Client: The target is a bacterial DUF4904 domain-containing protein, or possibly one domain of it: MNRDEMVSVAESYITGLGSGDFSDVPFAEDVSYESPLTPRLQGREAIDFLSGLFPLMRGSEILQHIVEGEYIASLFILHTPNGKTHVFDKFRVVQGKLKEINPYYDPTVLNEAVRSL

The starting binder is a nanobody: EVQLQESGGGLVQAGGSLRLSCAASGRTSSALAEGWFRQAPGKEREFVAEIVLFGSTTYYADSVKGRFTISRDNAKNTVYLQMNSLKPEDTAVYYCAARPSLGPNGLYWGQGTQVTVSS

Folding the sequences together gives this model.
Amino acid sequence: MNRDEMVSVAESYITGLGSGDFSDVPFAEDVSYESPLTPRLQGREAIDFLSGLFPLMRGSEILQHIVEGEYIASLFILHTPNGKTHVFDKFRVVQGKLKEINPYYDPTVLNEAVRSL
Amino acid sequence: EVQLQESGGGLVQAGGSLRLSCAASGRTSSALAEGWFRQAPGKEREFVAEIVLFGSTTYYADSVKGRFTISRDNAKNTVYLQMNSLKPEDTAVYYCAARPSLGPNGLYWGQGTQVTVSS
């Protein structure tokens, strides 16, 4: 895949997350999600976890993409009612599908937002 | 749909310890928040402890701070409540709860497990 095609896949995810809609995101069937704050989640479990955050999402702002081989690292902002969070996310794109998602971010806003019990 | 099953309740002497477990199963094994509540006879259900984002942060009711510890085994998708220095006033049915999504109707409850602390 060329750079523009890889960027398009990553942007579909970032935009989908910010808008609360993954309909146009080409997830691999065995997509994995892992961050310092989560275990490794795969497939439907990964998508369900991320979709569970949709009620917090108030948009996204893409700042930069860095492409190397089948990997893309993207810097973006997620907006929530409680503030914004800068995210640096490593993606792996294989055959036009999003295969791996590994974000890094300050969890403070998310931790406060998910406390619900 | 998430199904929660508590275990580990029983009878214990005051000053003793007990560990409760809550195993989750169903469409999603992930939860944004998980926790424990308890209900003594004739009283309202009260918050005990909460763990969020797979263990990144914990919260406790003042009445159990320093005595109870909530934890999670992410590989087993199981939440634990370690209860130390138990008192007769800790006697209650303990319920686990999970919230896999922040949307409405996203809160699920287990059936409860009895903890009885004798003097």

Where do they meet?

Consultant: All structures and binding outcomes here are computed, with nothing measured experimentally. Numbering runs sequentially along each chain, without an antibody scheme. The target offers nonpolar helical residues, including Phe49, Leu53, Leu110 and Val114, bordered by polar Glu45, Asn111 and Arg115 and a loop around Pro39. The nanobody starts with all three CDR loops in contact.

Client: How does S29Y stack up against the starting design?

Consultant: Behind it in predicted binding. The binder's Ser29, in CDR1, hydrogen-bonds to the target's Glu45, while the mutant has no reliable pose. A bulky ring may be unable to place its hydroxyl where serine does.

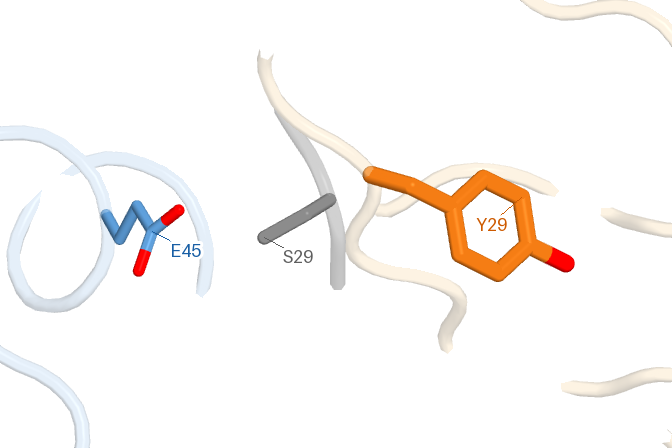
S29Y near target Glu45, with the old side chain gray, the new one orange and target residues blue. The close-ups each come from a single predicted structure, whose polar contacts are dashed; the discussion ignores those that don't recur across predictions.

Client: Is S29I+T57Y+Y59E+R99L beneficial, detrimental or neutral?

Consultant: Detrimental, the prediction says, with the pose uncertain. The binder's Ser29, Thr57 and Arg99 hydrogen-bond to target Glu45, Asn111 and Ser116 respectively, and its Tyr59 rests on target Arg115. Replacing so many polar partners could explain the loss, but no mutation can be singled out.

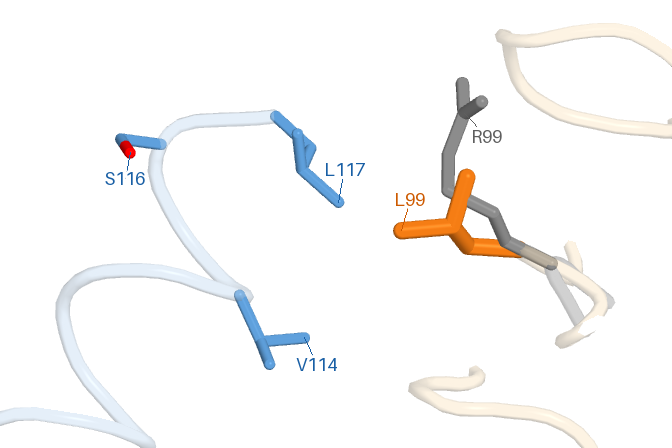
R99L with target Val114, Ser116 and Leu117.

Client: If we make L32N+F54V+Y59F+G103L, do we lose affinity?

Consultant: Yes, predicted affinity falls sharply, and no convincing pose emerges. The binder's Leu32 and Phe54 both cover target Phe49, its Tyr59 meets target Arg115, and its Gly103 grazes target Pro55. Making Leu32 polar while shrinking Phe54 may strip away nonpolar contact, though all four changes remain suspects.

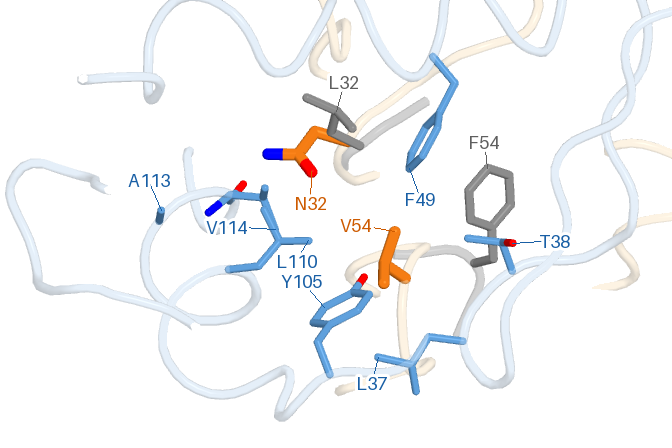
F54V and L32N overlaid on the earlier pose, near target Phe49, Tyr105, Leu110 and Val114.

Client: Does L53K make this a better binder?

Consultant: No, a much worse one by prediction. The binder's Leu53, in CDR2, lies against target Leu110, Asn111 and Val114. The mutant's placement is unresolved, but putting a charge on that largely nonpolar patch is plausibly costly.

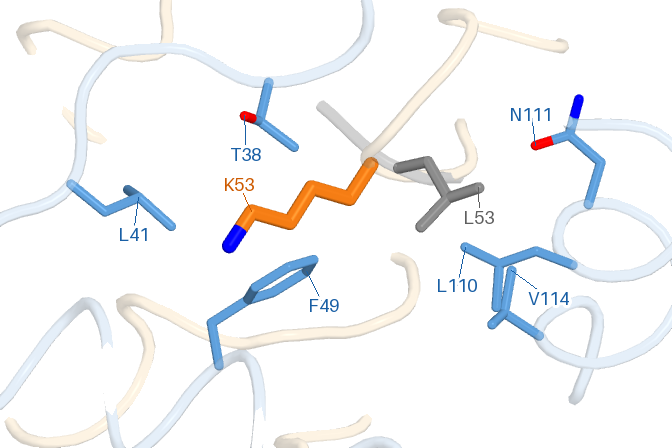
L53K overlaid on the earlier pose, near target Leu110, Asn111 and Val114.

Client: Would R27G+G35E+V52E+L102W be a gain or a loss?

Consultant: A large predicted loss, without a trustworthy pose. Removing binder Arg27 should ease repulsion from target Arg44. However, glutamates replace binder Gly35 and Val52, beside nonpolar target Leu117 and Val114, and a bulky tryptophan replaces binder Leu102, which touches target Pro55, Leu56 and Val114. Any of those could outweigh the relief.

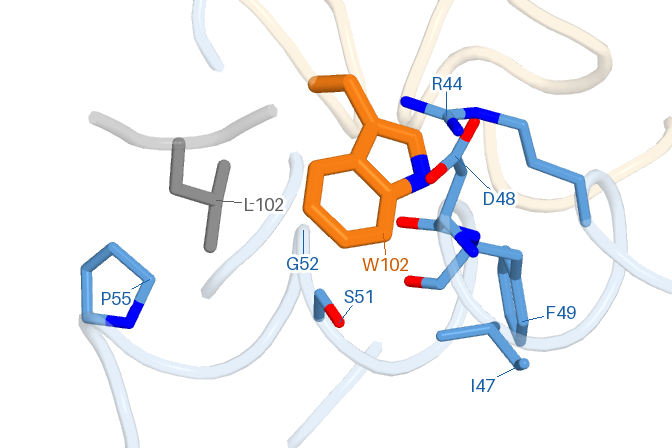
L102W overlaid on the earlier pose, near target Asp48, Phe49, Gly52 and Pro55.

Client: Does L53R reduce affinity?

Consultant: Yes, it greatly reduces modelled affinity, and the pose is again uncertain. Like lysine, arginine replaces the binder leucine that touches target Leu110 and Val114. Both results suggest that a long, positive side chain suits this spot poorly.

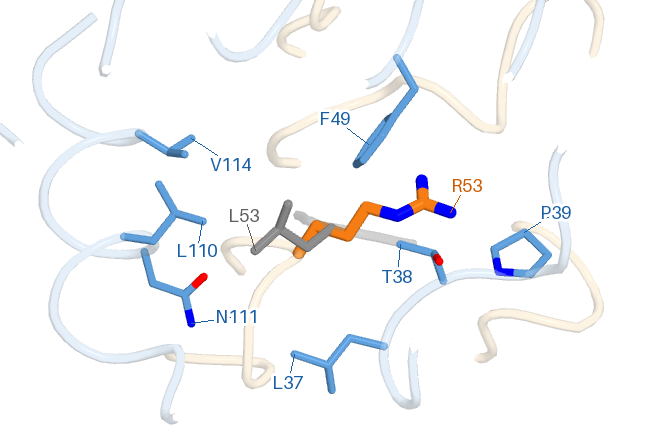
L53R with target Phe49, Leu110, Asn111 and Val114.

Client: How does F54I compare with the incumbent, still our starting design?

Consultant: It is predicted to come out ahead, and becomes the incumbent. The binder's Phe54 touches target Thr38, Pro39, Leu41 and Phe49. Ile54 keeps Phe49, reaches target Tyr105 and Leu110, and hydrogen-bonds to Tyr105 through its backbone.

The surrounding CDR2 shifts too. Binder Gly55 gains a backbone hydrogen bond to target Asn111, binder Ser56 meets target Leu37, and binder Leu53 leaves its former partners. The smaller, branched side chain seems to let the loop settle differently.

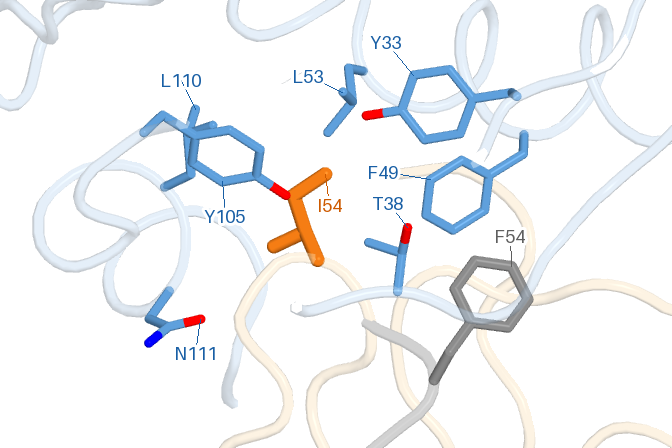
F54I, with the old binder overlaid on the new pose, near target Phe49, Tyr105 and Leu110.

Client: Which label fits L53P: beneficial, detrimental or neutral?

Consultant: Strongly detrimental in the prediction. Binder Leu53 now rests on target Pro39, whereas the mutant cannot be placed with confidence. Proline restricts the backbone and lacks an amide hydrogen, so it may distort the loop next to binder Ile54.

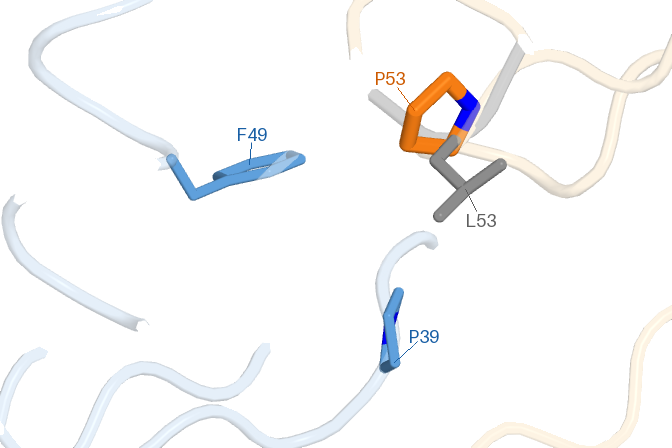
L53P overlaid on the earlier pose, near target Pro39 and Phe49.

Client: Do we lose affinity with R99K?

Consultant: No, we are predicted to gain it, so Lys99 is kept. In the incumbent, binder Arg99 in CDR3 only brushes target Val114, Ser116 and Leu117. Lysine lies against Val114 and hydrogen-bonds to the backbones of Val114 and Leu117, perhaps because its compact amine fits among the carbonyls better.

Binder Ile54 also reaches target Leu53, Ser56 bonds to the target's Leu37 backbone, and Ser101 meets target Gly52. The gain comes despite binder Leu32 leaving target Phe49, and binder Ala33 and Phe37 leaving target Leu117.

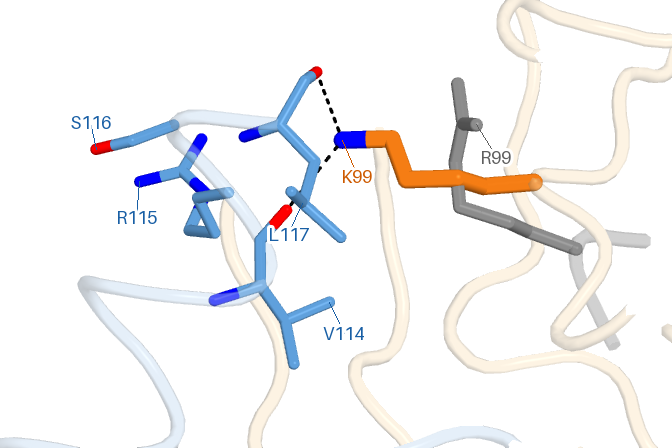
R99K with target Val114, Arg115, Ser116 and Leu117.

Client: Does V52I improve the binder?

Consultant: No, predicted binding is much worse. At binder position 52, in CDR2, valine and isoleucine both contact target Asn111, Val114 and Arg115, so the contacts don't explain the drop.

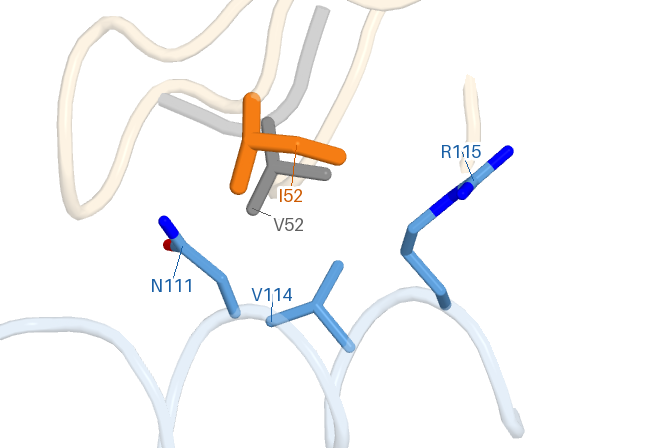
V52I with target Asn111, Val114 and Arg115.

Client: Is S29K+T57L+K99V+S101L a gain or a loss?

Consultant: A heavy computed loss, with no dependable pose. Leucine and valine cannot reproduce the side-chain hydrogen bonds from binder Thr57 to target Asn111 and from binder Lys99 to the target backbone. Larger residues also replace binder Ser29, near target Glu45, and binder Ser101, against target Gly52. Their separate effects are unknown.

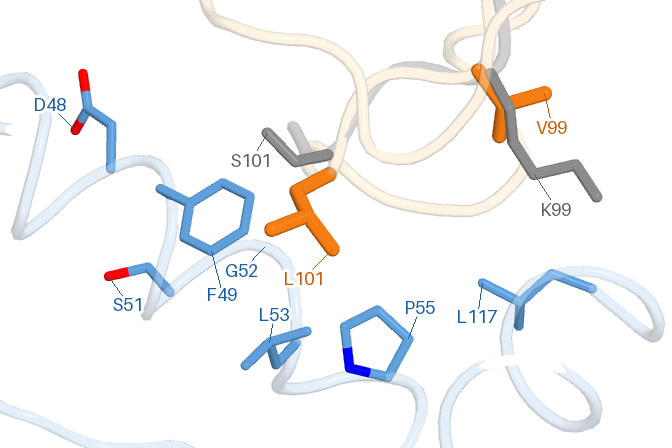
S101L and K99V overlaid on the earlier pose, near target Gly52, Pro55 and Leu117.

Client: Does V52Y+Y59Q+S101K+L102Y lower affinity?

Consultant: Yes, expected affinity drops steeply and the pose is unsettled. Binder Val52 and Tyr59 both touch target Arg115, binder Ser101 touches target Gly52, and binder Leu102 by now has no lasting contact. Crowding at 52 or 101, or losing the ring at 59, might be responsible.

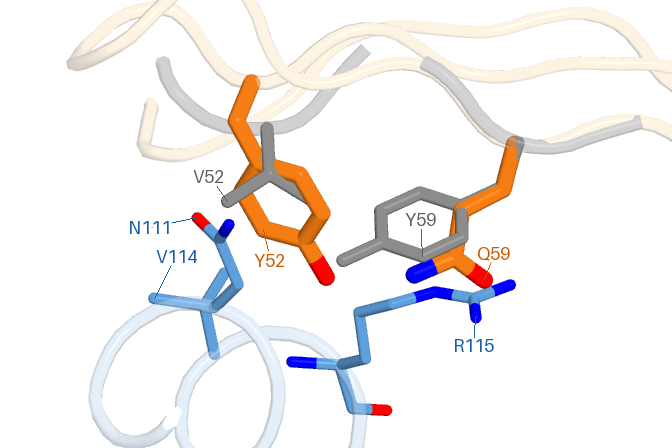
V52Y and Y59Q overlaid on the earlier pose, near target Asn111, Val114 and Arg115.

Client: Where does Y59F alone stand against the incumbent?

Consultant: Behind it, according to the prediction. Either ring at binder position 59 lies on target Arg115. Binder Leu32 regains target Phe49 and binder Ser56 adds contact with target Leu37, but binder Lys99 loses its bond to the target's Leu117 backbone. That loss may matter, though its link to the missing hydroxyl is unclear.

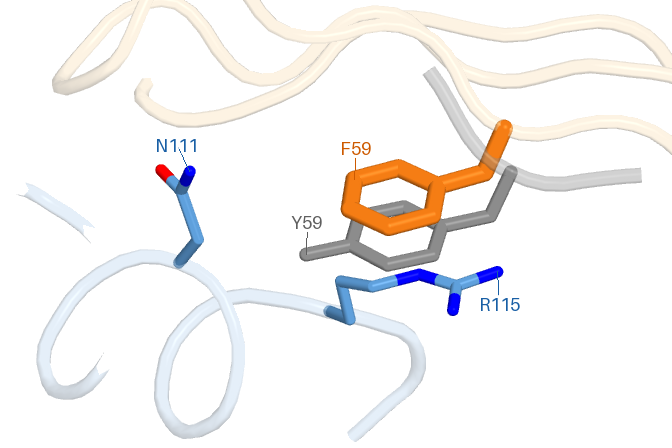
Y59F with target Asn111 and Arg115.

Client: Would you call L53F beneficial, detrimental or neutral?

Consultant: Detrimental to predicted binding. Binder Leu53 now only skims target Leu37, Thr38 and Phe49, and phenylalanine skims just the first two. The ring appears to add no useful packing, and binder Lys99 again loses its bond to target Leu117.

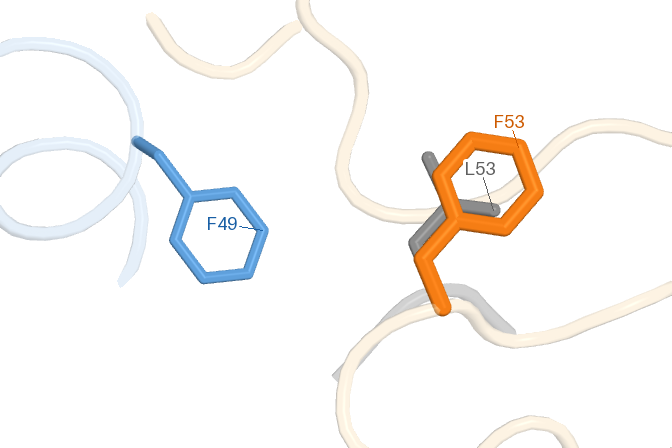
L53F with target Phe49.

Client: If we make L53F+T57S+P100A+L102S, does affinity fall?

Consultant: No, computed affinity rises, and all four mutations enter the incumbent. Binder Phe53 just grazes target Leu37, and binder Ser57 keeps threonine's hydrogen bond to target Asn111. CDR3 positions 100 and 102 make no sustained contact before or after, and binder Ser101 leaves target Gly52. These contacts don't account for the gain. Since L53F alone is unfavorable, its companions presumably compensate or change its effect.

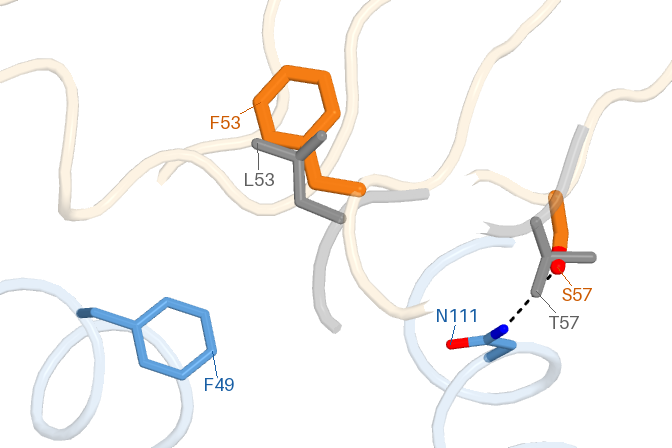
L53F and T57S with target Phe49 and Asn111.

Client: Does going back with S57T make a better binder?

Consultant: No, a far worse one in the prediction. Binder Ser57 hydrogen-bonds to target Asn111, which threonine now hardly reaches. Binder Arg27 also loses a salt bridge to target Asp48, while binder Ser29 and Val52 lose contact with target Glu45 and Arg115, respectively. Threonine makes the Asn111 bond in earlier designs, so its extra methyl seems troublesome specifically in this background.

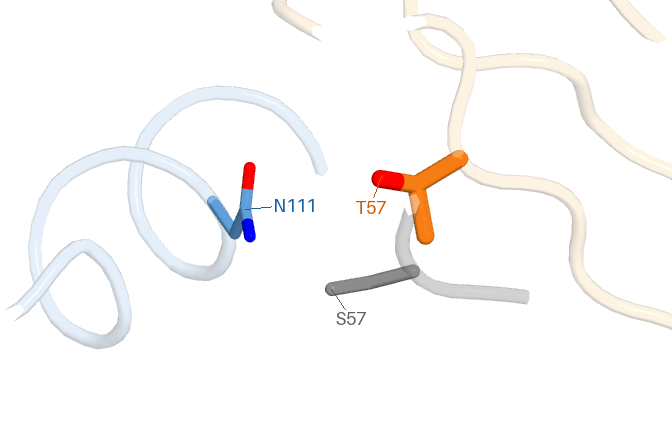
S57T with target Asn111.

Client: Would V52I+L107A be a gain or a loss?

Consultant: A predicted gain, and both mutations carry forward. Binder Ile52 touches target Asn111, Val114 and Arg115 just as valine does, and binder position 107, in CDR3, has no stable contact either way. Binder Lys99 even gives up a bond to the target's Arg115 backbone, so the contacts leave the gain unexplained. V52I alone fares badly earlier, and the difference could come from L107A, the intervening mutations or both.

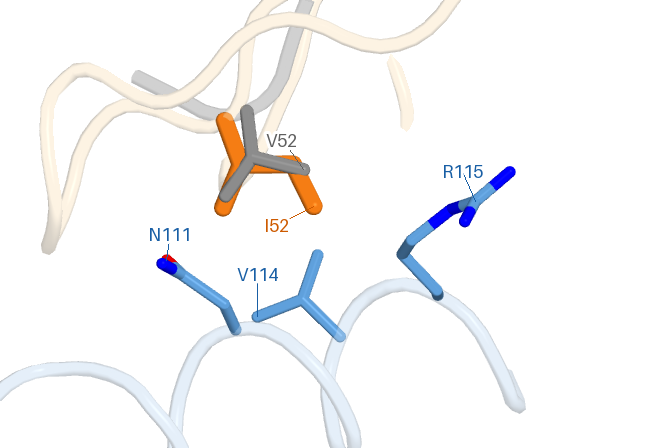
V52I with target Asn111, Val114 and Arg115.

Client: Does R27E+S29R+I52V+K99L reduce affinity?

Consultant: Yes, predicted affinity falls a long way, leaving no credible pose. The new charges look complementary, since binder position 27 is near target Arg44 and binder position 29 touches target Glu45. But binder Ile52 shrinks against target Val114, and leucine cannot make binder Lys99's bonds to the target's Val114 and Leu117 backbones. Losing those bonds is a plausible cause, though it isn't isolated.

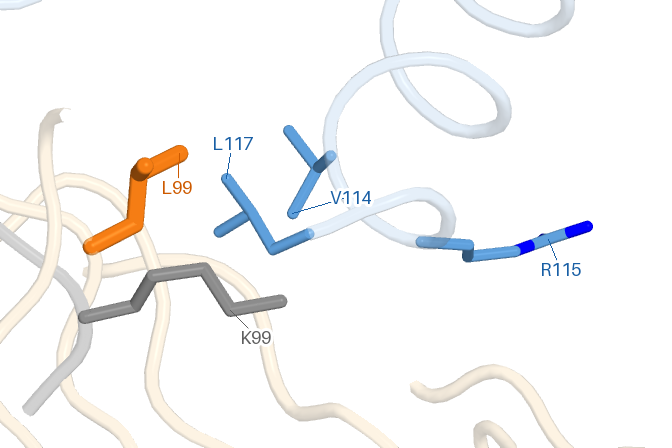
K99L with target Val114, Arg115 and Leu117.

Client: How does E34M measure up to the incumbent?

Consultant: Ahead of it in modelled binding, so it is kept. Neither glutamate nor methionine at binder position 34, in CDR1, makes steady contact with the target. Removing the charge might help the nanobody's own packing, but the interface offers no direct explanation.

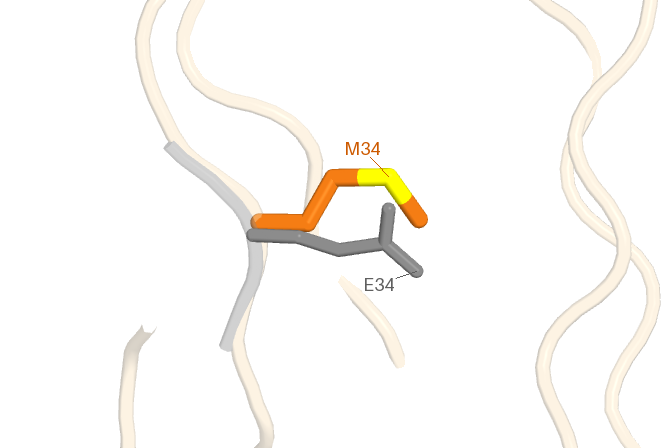
E34M, with no target residue close enough to be drawn.

Client: Which design is best overall?

Consultant: The one carrying E34M+V52I+L53F+F54I+T57S+R99K+P100A+L102S+L107A. It is predicted to bind far better than the start, with a confidently modelled interface.

Its sequence is: EVQLQESGGGLVQAGGSLRLSCAASGRTSSALAMGWFRQAPGKEREFVAEIIFIGSSTYYADSVKGRFTISRDNAKNTVYLQMNSLKPEDTAVYYCAAKASSGPNGAYWGQGTQVTVSS

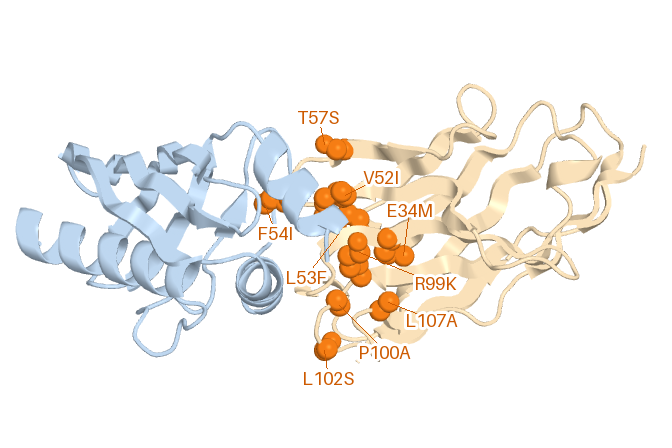
The final complex, with the target pale blue, the binder pale orange and side chains that differ from the start as orange spheres.

Client: So what does this target want from a binder?

Consultant: The predictions favor aliphatic side chains on its nonpolar face. Binder Ile54 sits against target Phe49, Leu53, Tyr105 and Leu110, with a backbone bond to Tyr105, while binder Leu32 and Ile52 share target Val114.

Around that core, they favor well-fitted polar groups: binder Ser57 for target Asn111, and binder Lys99 for the target's Val114 and Leu117 backbones. Tyrosine is preferred to phenylalanine at binder position 59, against target Arg115. The final model also has salt bridges from binder Glu50 to target Arg115 and binder Arg27 to target Asp48, and a bond from binder Ser56 to the target's Leu37 backbone, though no mutant isolates their value.

They disfavor lysine, arginine or proline at binder position 53 and tyrosine at 29. Nonpolar replacements at 99 also look risky, though they appear only in combinations. Even one methyl group at 52 or 57 can matter greatly, so those choices should be judged together with the rest of the binder.